Mutating a nanobody against a DUF1007 domain-containing protein

The target is a DUF1007 domain-containing protein from Pseudomonadota, possibly a single domain of the full protein. The binder is a 126-residue nanobody. All structures and binding outcomes here are computed, not measured.

Target sequence: MFTNGVIKVGGRLAGIFTRSGHQLLILLGLLGVSDLATAHPHVFIDYSLQARVQGTQLVQLEARMVLDPFSTTNVMSQFDLNSNNQLDEDEKRQVIALLNESMEKTHYFFWMLKDDELVPMANIVITDAAVENKAVVYHLLIEPEAPVPLTSKVELSFLDPENYFDLAPVEKEALQFLGTTPCHYQAIDAMEADKRDLVPVDWITFSCKDS

Starting nanobody: DVQLVESGGGLVQAGGSLRVSCAASGRIDSRLVIGWFRQAPGKEREFVAAILVSAGIEYYADSVKGRFTISRDSAKNTVYLQMNSLKPEDTAVYYCAAHHFTVDFDPYDQDEYRYWGQGTQVTVSS

Predicted structure:
Amino acid sequence: MFTNGVIKVGGRLAGIFTRSGHQLLILLGLLGVSDLATAHPHVFIDYSLQARVQGTQLVQLEARMVLDPFSTTNVMSQFDLNSNNQLDEDEKRQVIALLNESMEKTHYFFWMLKDDELVPMANIVITDAAVENKAVVYHLLIEPEAPVPLTSKVELSFLDPENYFDLAPVEKEALQFLGTTPCHYQAIDAMEADKRDLVPVDWITFSCKDS
Amino acid sequence: DVQLVESGGGLVQAGGSLRVSCAASGRIDSRLVIGWFRQAPGKEREFVAAILVSAGIEYYADSVKGRFTISRDSAKNTVYLQMNSLKPEDTAVYYCAAHHFTVDFDPYDQDEYRYWGQGTQVTVSS
């Protein structure tokens, strides 16, 4: 847990941030040209979530993160050594190890707030990297220290404060509940929340029927 | 929502040059793609060029590569299409279109663009 700065997320809570994680992610198949201090994204990721629930309690999340075609090409040019358009088991293990080393330093770009306070996480880890539909896809496991009551004000997002990575929820079914729950999610477009944030943030929020 | 206003169309001699502009307003984020399409009389609308405004990634139809250049002015939220070595077959209404990029977005497909301008006429006389 190391930081050279504190960054405001959603205008409420500052997260821990380290710049060395971005350097490692750039080296994971990216040959960026003079982009270390850029104000525009170089990697675009669309994500979707599966939320394991027990009633109104969130127990864990799994994220599926799909890379843009340029980033996919960069990863594959570095790691698909036999050029079969797949990551074999050795290549997959290398990518996963490098991702976890680097993304730990950036909190995996993941932020969850309960009543405007950061939710403690027991574990966040990349569990798989594969090619799906010609795109590189990363799978992320997210485990809070304790079940999170979705009857509270709960919000989550993926955000890179340096804007090198642009992460956005998929347009349809950004979150799927695993288990029976009276709760629903909403995806709040960054423009709808723009008045509160220095950097636009797409939020996923929850609401539960009175139960 | 994104609003788009084209300008700069007109009449030009074959072999000449013309620059059309697309001013964008409303929701401007890092995912904004602005594209140019054109429709000649009696023909279907076709892709010309597009740019991912934040990263400057450019896309061109084969028929315009080397003659047309798409560019941006981020300070004014404006995208330009510089059209050089114009031919009579470039005569068309040029439409600006926009979409918020997703990783599976196809910049060449007009049906993927949500927002459209009203168009500007470009006429190339022989």
């Amino acid at each position: 847990m190391f930081t050279n700065g504190v960054i405001k997320v959603g205008g409420r809570l500052a997260g821990i941030f380290t710049r060395s994680g971005h350097q490692l992610l750039i080296l994971l198949g990216l040959l960026g040209v003079s982009d270390l201090a850029t104000a525009h994204p170089h990697v675009f990721i669309d994500y979707s979530l599966q939320a394991r629930v027990q009633g109104t309690q969130l127990v864990q999340l799994e994220a599926r993160m799909v890379l843009d075609p340029f980033s996919t090409t960069n990863v594959m040019s570095q790691f698909d050594l036999n050029s079969n358009n797949q990551l074999d088991e050795d290549e997959k293990r290398q990518v996963i190890a490098l991702l976890n080393e680097s993304m730990e330093k950036t909190h995996y770009f993941f932020w969850m707030l309960k009543d405007d306070e950061l939710v403690p996480m027991a574990n966040i880890v990349i569990t798989d990297a594969a090619v799906e539909n010609k795109a590189v896809v990363y799978h992320l496991l997210i485990e809070p220290e304790a079940p999170v009551p979705l009857t509270s004000k709960v919000e989550l997002s993926f955000l890179d404060p340096e804007n090198y990575f642009d992460l956005a929820p998929v347009e349809k079914e950004a979150l799927q509940f695993l288990g029976t729950t009276p709760c629903h999610y909403q995806a709040i477009d960054a423009m709808e929340a723009d008045k509160r944030d220095l950097v636009p943030v797409d939020w996923i929020t929850f609401s539960c029927k009175d139960s | 929502d994104v609003q788009l206003v084209e300008s700069g169309g007109g009449l030009v001699q074959a072999g000449g040059s013309l620059r059309v502009s697309c001013a964008a307003s409303g929701r401007i984020d890092s995912r904004l793609v602005i594209g140019w399409f054109r429709q000649a009389p009696g023909k279907e609308r076709e892709f010309v060029a597009a740019i991912l405004v934040s990263a400057g990634i450019e896309y061109y139809a084969d028929s315009v590569k080397g003659r047309f250049t798409i560019s941006r002015d981020s300070a004014k939220n404006t995208v330009y299409l510089q059209m050089n070595s114009l031919k009579p077959e470039d005569t068309a209404v040029y439409y600006c279109a926009a979409h918020h990029f997703t990783v599976d977005f196809d910049p060449y497909d007009q049906d993927e663009y949500r927002y459209w301008g009203q168009g500007t006429q470009v006429t190339v006389s022989s």

Residues are numbered sequentially along each chain, not by an antibody scheme. All three binding loops meet the target. In CDR1, Arg31 lies against target Phe44, forms salt bridges with Asp46 and Asp166, and hydrogen-bonds to the backbone of Ile45 and Asp166. Binder Ser30 also hydrogen-bonds to Asp166, while binder Arg27 pairs with target Asp189 and rests on Met191.

In CDR2, Leu52 sits against target Phe44, and Ile57 against target Phe70. In CDR3, Phe101 touches target Phe44 and Asp68. Binder Val103 lies across target Ile45, Asp46, Val66, Leu67 and Asp68, mostly strand residues, and its backbone hydrogen-bonds to Asp46. Each mutant is made from the running best, initially this design, and compared with it.

1. Problem: Does F101R+T102P strengthen the nanobody's predicted hold on the target? Solution: No, predicted binding gets far weaker, and the starting design stays. In CDR3, Phe101 rests on target Phe44 and Asp68, while Thr102 only brushes target Asp46 and Glu171. The mutant cannot be placed reliably, so its contacts are unknown. Losing the aromatic ring or constraining the backbone with proline could each be responsible.

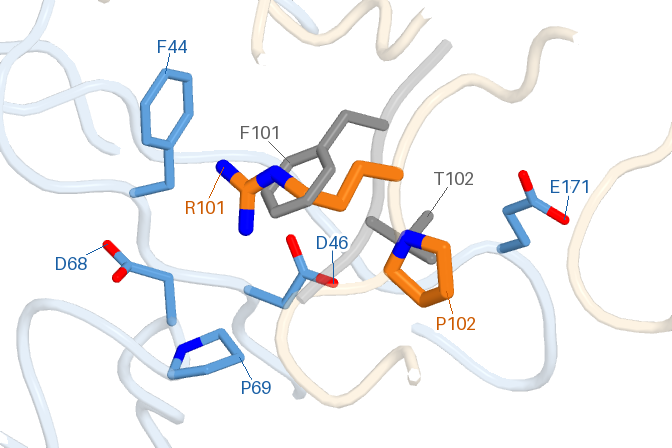
F101R+T102P near target Phe44, Asp46, Asp68 and Glu171, with old side chains in gray, new ones in orange and target residues in blue. Throughout, dashed lines are the polar contacts of just the one model drawn; the text goes by what most predictions agree on, which may be fewer bonds.

2. Problem: Would S30E be expected to bind better or worse than the running best? Solution: Better, by prediction, and S30E is carried forward. This CDR1 position gives up serine's hydrogen bond to target Asp166, and glutamate instead leans on Pro41 in a target loop. The longer side chain's reach to the proline ring may outweigh the lost bond.

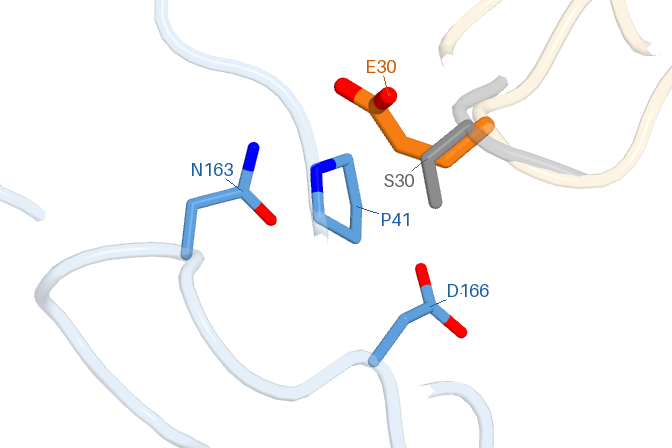
S30E with target Pro41, Asn163 and Asp166.

3. Problem: Does modelled binding get worse or better with S54L? Solution: Much worse, the prediction says, so Ser54 stays. This CDR2 serine only grazes target His40, Pro41 and Phe44, and with leucine no dependable bound arrangement emerges. One inference is that the site has room for a small polar group but not a bulky, branched one.

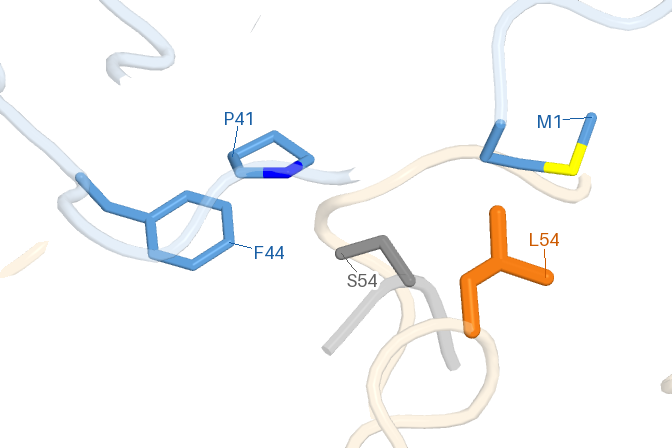
S54L with target Met1, Pro41 and Phe44.

4. Problem: Is R27Y+Y59F predicted to bind more strongly? Solution: No, it is predicted to bind far more weakly and is set aside. In CDR1, Tyr27 keeps arginine's contact with target Met191 but cannot form its salt bridge to Asp189. In CDR2, position 59 rests on target Phe70 with or without its hydroxyl. The lost charge pair is a plausible cause, although neither mutation is tested alone.

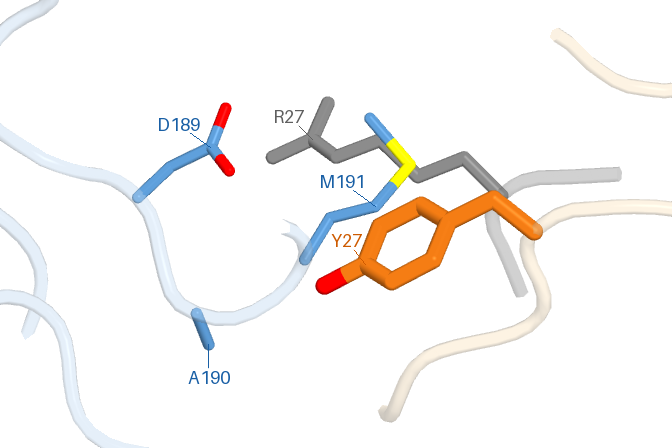
R27Y with target Asp189, Ala190 and Met191.

5. Problem: Say F101W goes into the binder: gain, loss, or no real change? Solution: A large predicted loss, and the mutation is dropped. Binder Phe101 fits against target Phe44 and Asp68, whereas the tryptophan mutant has no trustworthy placement. Being aromatic is apparently not enough here, perhaps because the fused rings are too large.

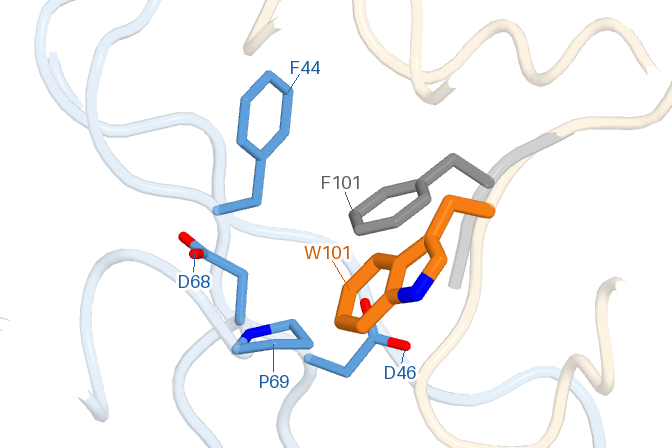
F101W with target Phe44, Asp46, Asp68 and Pro69.

6. Problem: Is the binder improved by Y59H? Solution: It appears not; computed binding worsens sharply, and Tyr59 remains. This CDR2 tyrosine lies against Phe70 on a target helix. Histidine's smaller, more polar ring may be a poorer partner for that hydrophobic side chain, but the mutant's position on the target is too uncertain to confirm this.

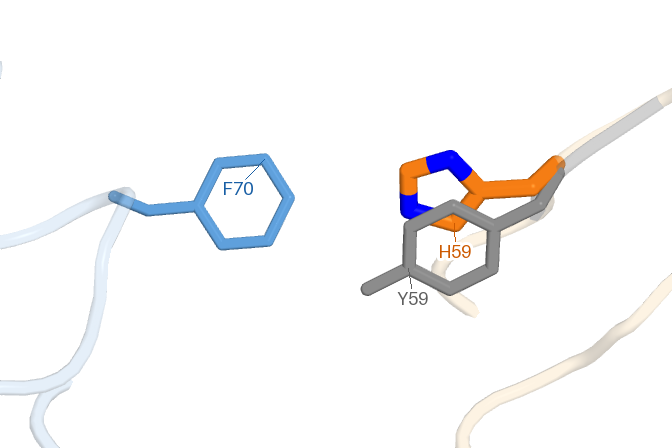
Y59H, laid onto the earlier design's pose, with target Phe70.

7. Problem: Does V53L+A55Y tighten the modelled grip on the target? Solution: No, modelled binding gets much weaker, and neither mutation is kept. In CDR2, Val53 has no lasting target contact, and Ala55 just skims target His40 and Pro41. The mutant yields no convincing complex. Tyrosine might crowd the target loop, or leucine might disturb CDR2 itself; the two effects cannot be separated.

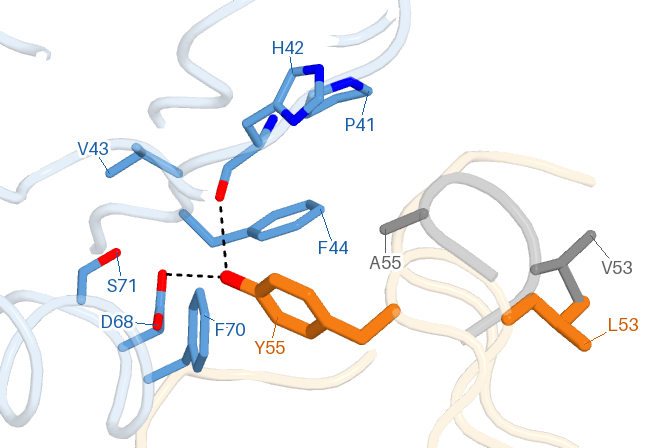
V53L+A55Y with target Pro41, His42, Phe44 and Phe70 among the residues drawn.

8. Problem: Would I57F bind better or worse than the running best? Solution: Neither; predicted binding is about the same, so Ile57 stays. This CDR2 isoleucine touches target Phe70, and phenylalanine reaches both Phe70 and Phe44. The site seems to accept either hydrophobic shape, and an added contact need not bring a benefit.

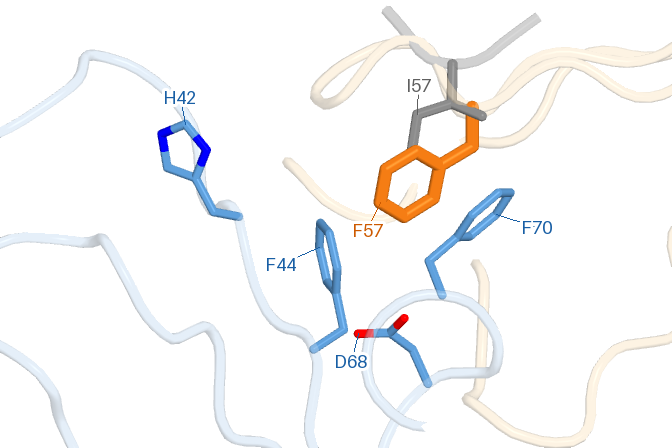
I57F with target His42, Phe44, Asp68 and Phe70.

9. Problem: Does binding get worse or better with F101Y? Solution: Better, according to the prediction, and F101Y joins S30E in the running best. The CDR3 ring stays on target Phe44 but no longer rests against Asp68, and binder Val103 now reaches Phe44 too. No hydrogen bond to the target appears for the new hydroxyl, so the gain may come from closer packing around Phe44. Tyrosine also keeps the single-ring shape that tryptophan lacks.

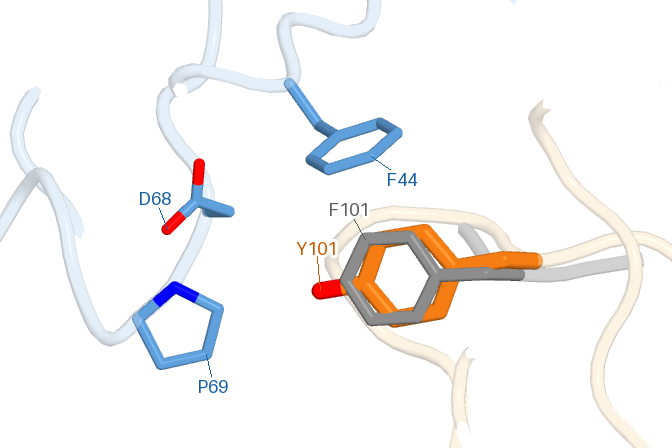
F101Y with target Phe44, Asp68 and Pro69.

10. Problem: Is E30N+H100R predicted to bind more strongly? Solution: Yes, computed binding is stronger, and both mutations are carried forward alongside F101Y. In CDR1, Asn30 keeps the contact with target Pro41 and adds hydrogen bonds to Asn163 and Asp166. A neutral amide plausibly suits the acidic Asp166 better than glutamate does. In CDR3, His100 brushes target Glu171 and Met191, while Arg100 brushes target Ala168, Glu171 and Asp202. Its positive charge may complement those acids, though no salt bridge forms. Neither mutation can take the credit alone.

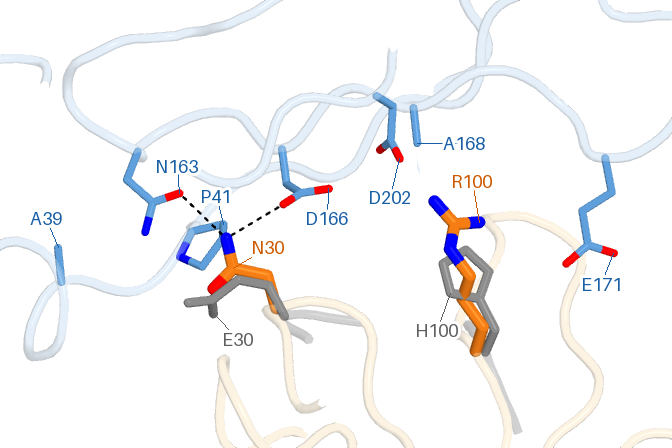
E30N+H100R with target Pro41, Asn163, Asp166, Ala168, Glu171 and Asp202.

11. Problem: Suppose the binder carries L52Y: gain, loss, or no real change? Solution: A large loss in modelled binding, so Leu52 is retained. This CDR2 leucine sits on target Phe44, but tyrosine finds no stable contact, and the nanobody shifts. Binder Val103 comes away from target Ile45, Val66 and Leu67. Binder Asp1 and Val2 now meet target Met191, and binder Arg27 hydrogen-bonds to the backbone of target Asp194, without making up the loss. The larger side chain probably does not fit beside Phe44.

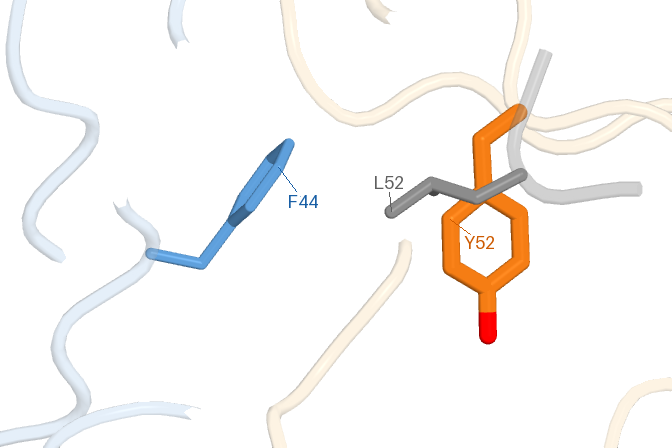
L52Y with target Phe44.

12. Problem: Is the binder improved by T102F+D109N? Solution: It appears not; predicted binding worsens, and the running best is unchanged. In CDR3, Thr102 lightly touches target Asp46 and Glu171, and Phe102 only grazes Asp46. Binder position 109 makes no consistent target contact in either form. Binder Val103 loses its contact with target Ile45, which suggests that one or both mutations alter how the loop sits.

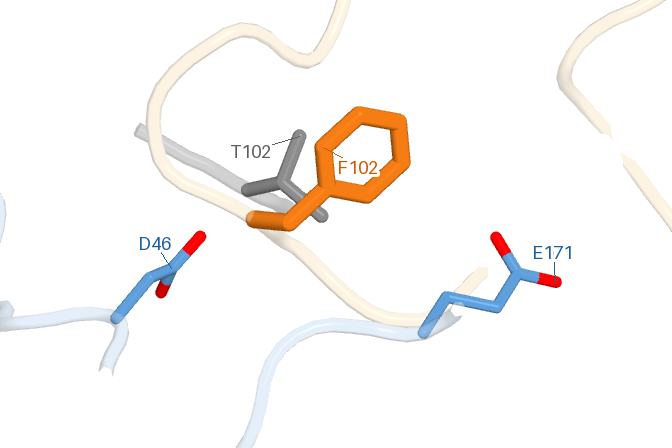
T102F with target Asp46 and Glu171.

13. Problem: Does Y101G strengthen the binder's hold? Solution: No, computed binding gets far weaker, and Tyr101 stays. Glycine removes the CDR3 ring that lies on target Phe44, leaving no persistent contact at this position, and the nanobody moves. The missing packing, perhaps together with a more flexible loop, is the likely cost.

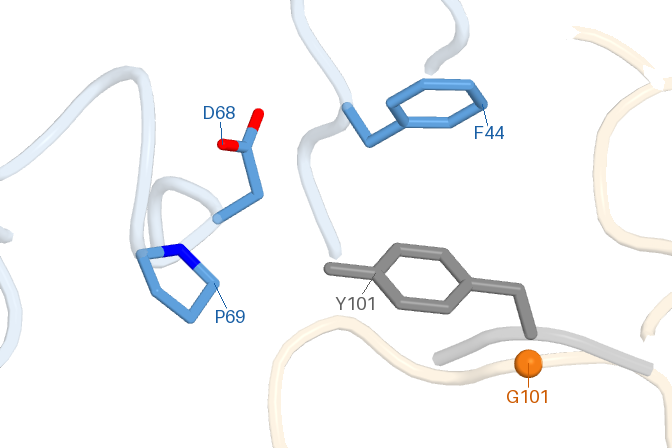
Y101G with target Phe44, Asp68 and Pro69.

14. Problem: Would V103F bind better or worse than the running best? Solution: Far worse, by prediction, so Val103 remains. In CDR3, phenylalanine touches the same target residues as valine (Phe44 to Asp46 and Val66 to Asp68) and keeps the backbone hydrogen bond to Asp46. These local contacts do not explain the result. However, the nanobody shifts: its Ala55 leaves target Phe44, its Asp1 and Val2 meet target Met191, and its Arg27 meets target Ala193. The ring may fit only by displacing the rest of the interface.

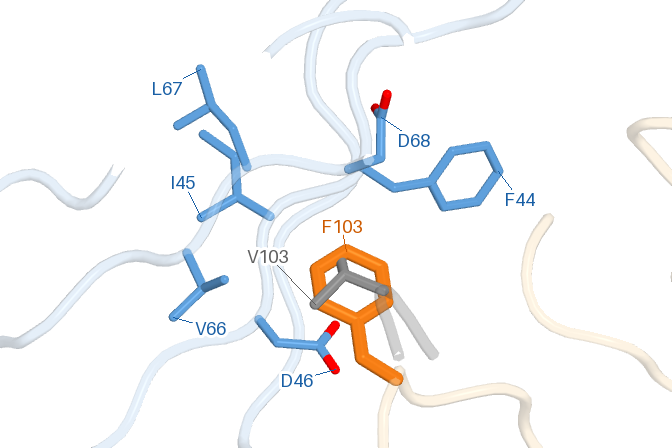
V103F with target Phe44, Ile45, Asp46, Val66, Leu67 and Asp68.

15. Problem: Does expected binding get worse or better with R31Y? Solution: Much worse in the prediction, and Arg31 is kept. This CDR1 arginine bridges target Asp46 and Asp166, hydrogen-bonds to the target backbone and lies against Phe44. The tyrosine mutant has no reliable bound position. A neutral ring presumably cannot replace a positive group that donates hydrogen bonds in several directions.

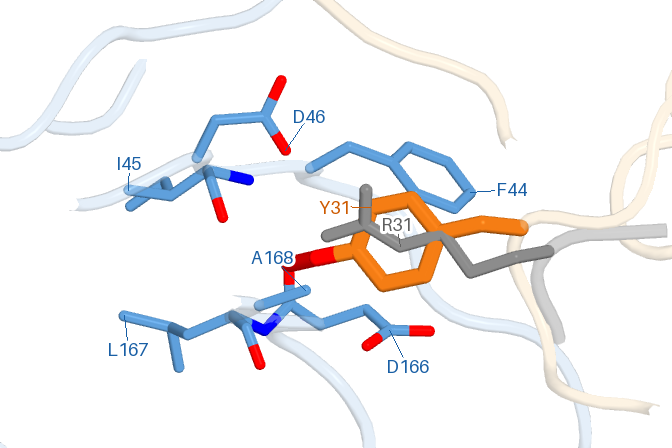
R31Y with target Phe44, Ile45, Asp46 and Asp166.

The best design overall is S30N+H100R+F101Y. It is predicted to bind far better than the starting nanobody, and its interface is modelled with confidence.

Final nanobody: DVQLVESGGGLVQAGGSLRVSCAASGRIDNRLVIGWFRQAPGKEREFVAAILVSAGIEYYADSVKGRFTISRDSAKNTVYLQMNSLKPEDTAVYYCAAHRYTVDFDPYDQDEYRYWGQGTQVTVSS

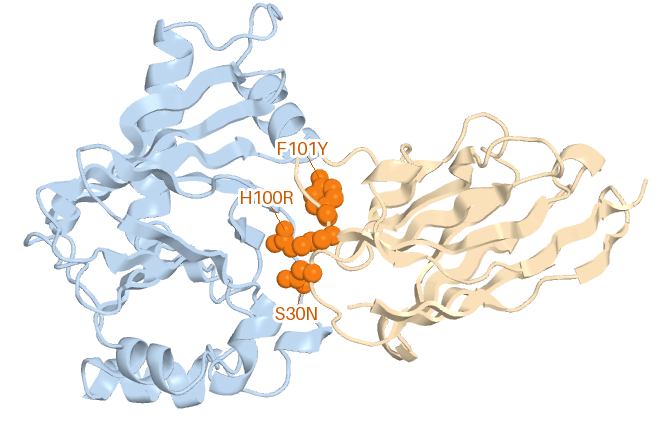
The whole final complex, with the target in pale blue, the binder in pale orange and the side chains of S30N+H100R+F101Y as orange spheres.

The predictions favor a binder that surrounds target Phe44 with closely fitted side chains: leucine at 52, a single aromatic ring at 101, preferably tyrosine, and a compact valine at 103 whose backbone bonds to target Asp46. Against target Phe70, they accept isoleucine or phenylalanine at binder position 57 and prefer tyrosine to histidine at 59.

Facing the target's acidic surface, they favor Arg31 between target Asp46 and Asp166, and a polar residue at binder position 30 that reaches target Pro41. Asn30 does best, though only tested together with Arg100. Binder Arg27 seems worth keeping, but that evidence comes from a double mutant, and its salt bridge is absent from the final model. Binder Asp29 and Asp104 remain close to like charges, target Asp189 and Asp46 respectively, and changing them is untested.

The predictions argue against replacing Arg31 with tyrosine, removing the ring at 101, or adding bulk as in L52Y, S54L, F101W and V103F. Around Phe44, they reward fit more than size.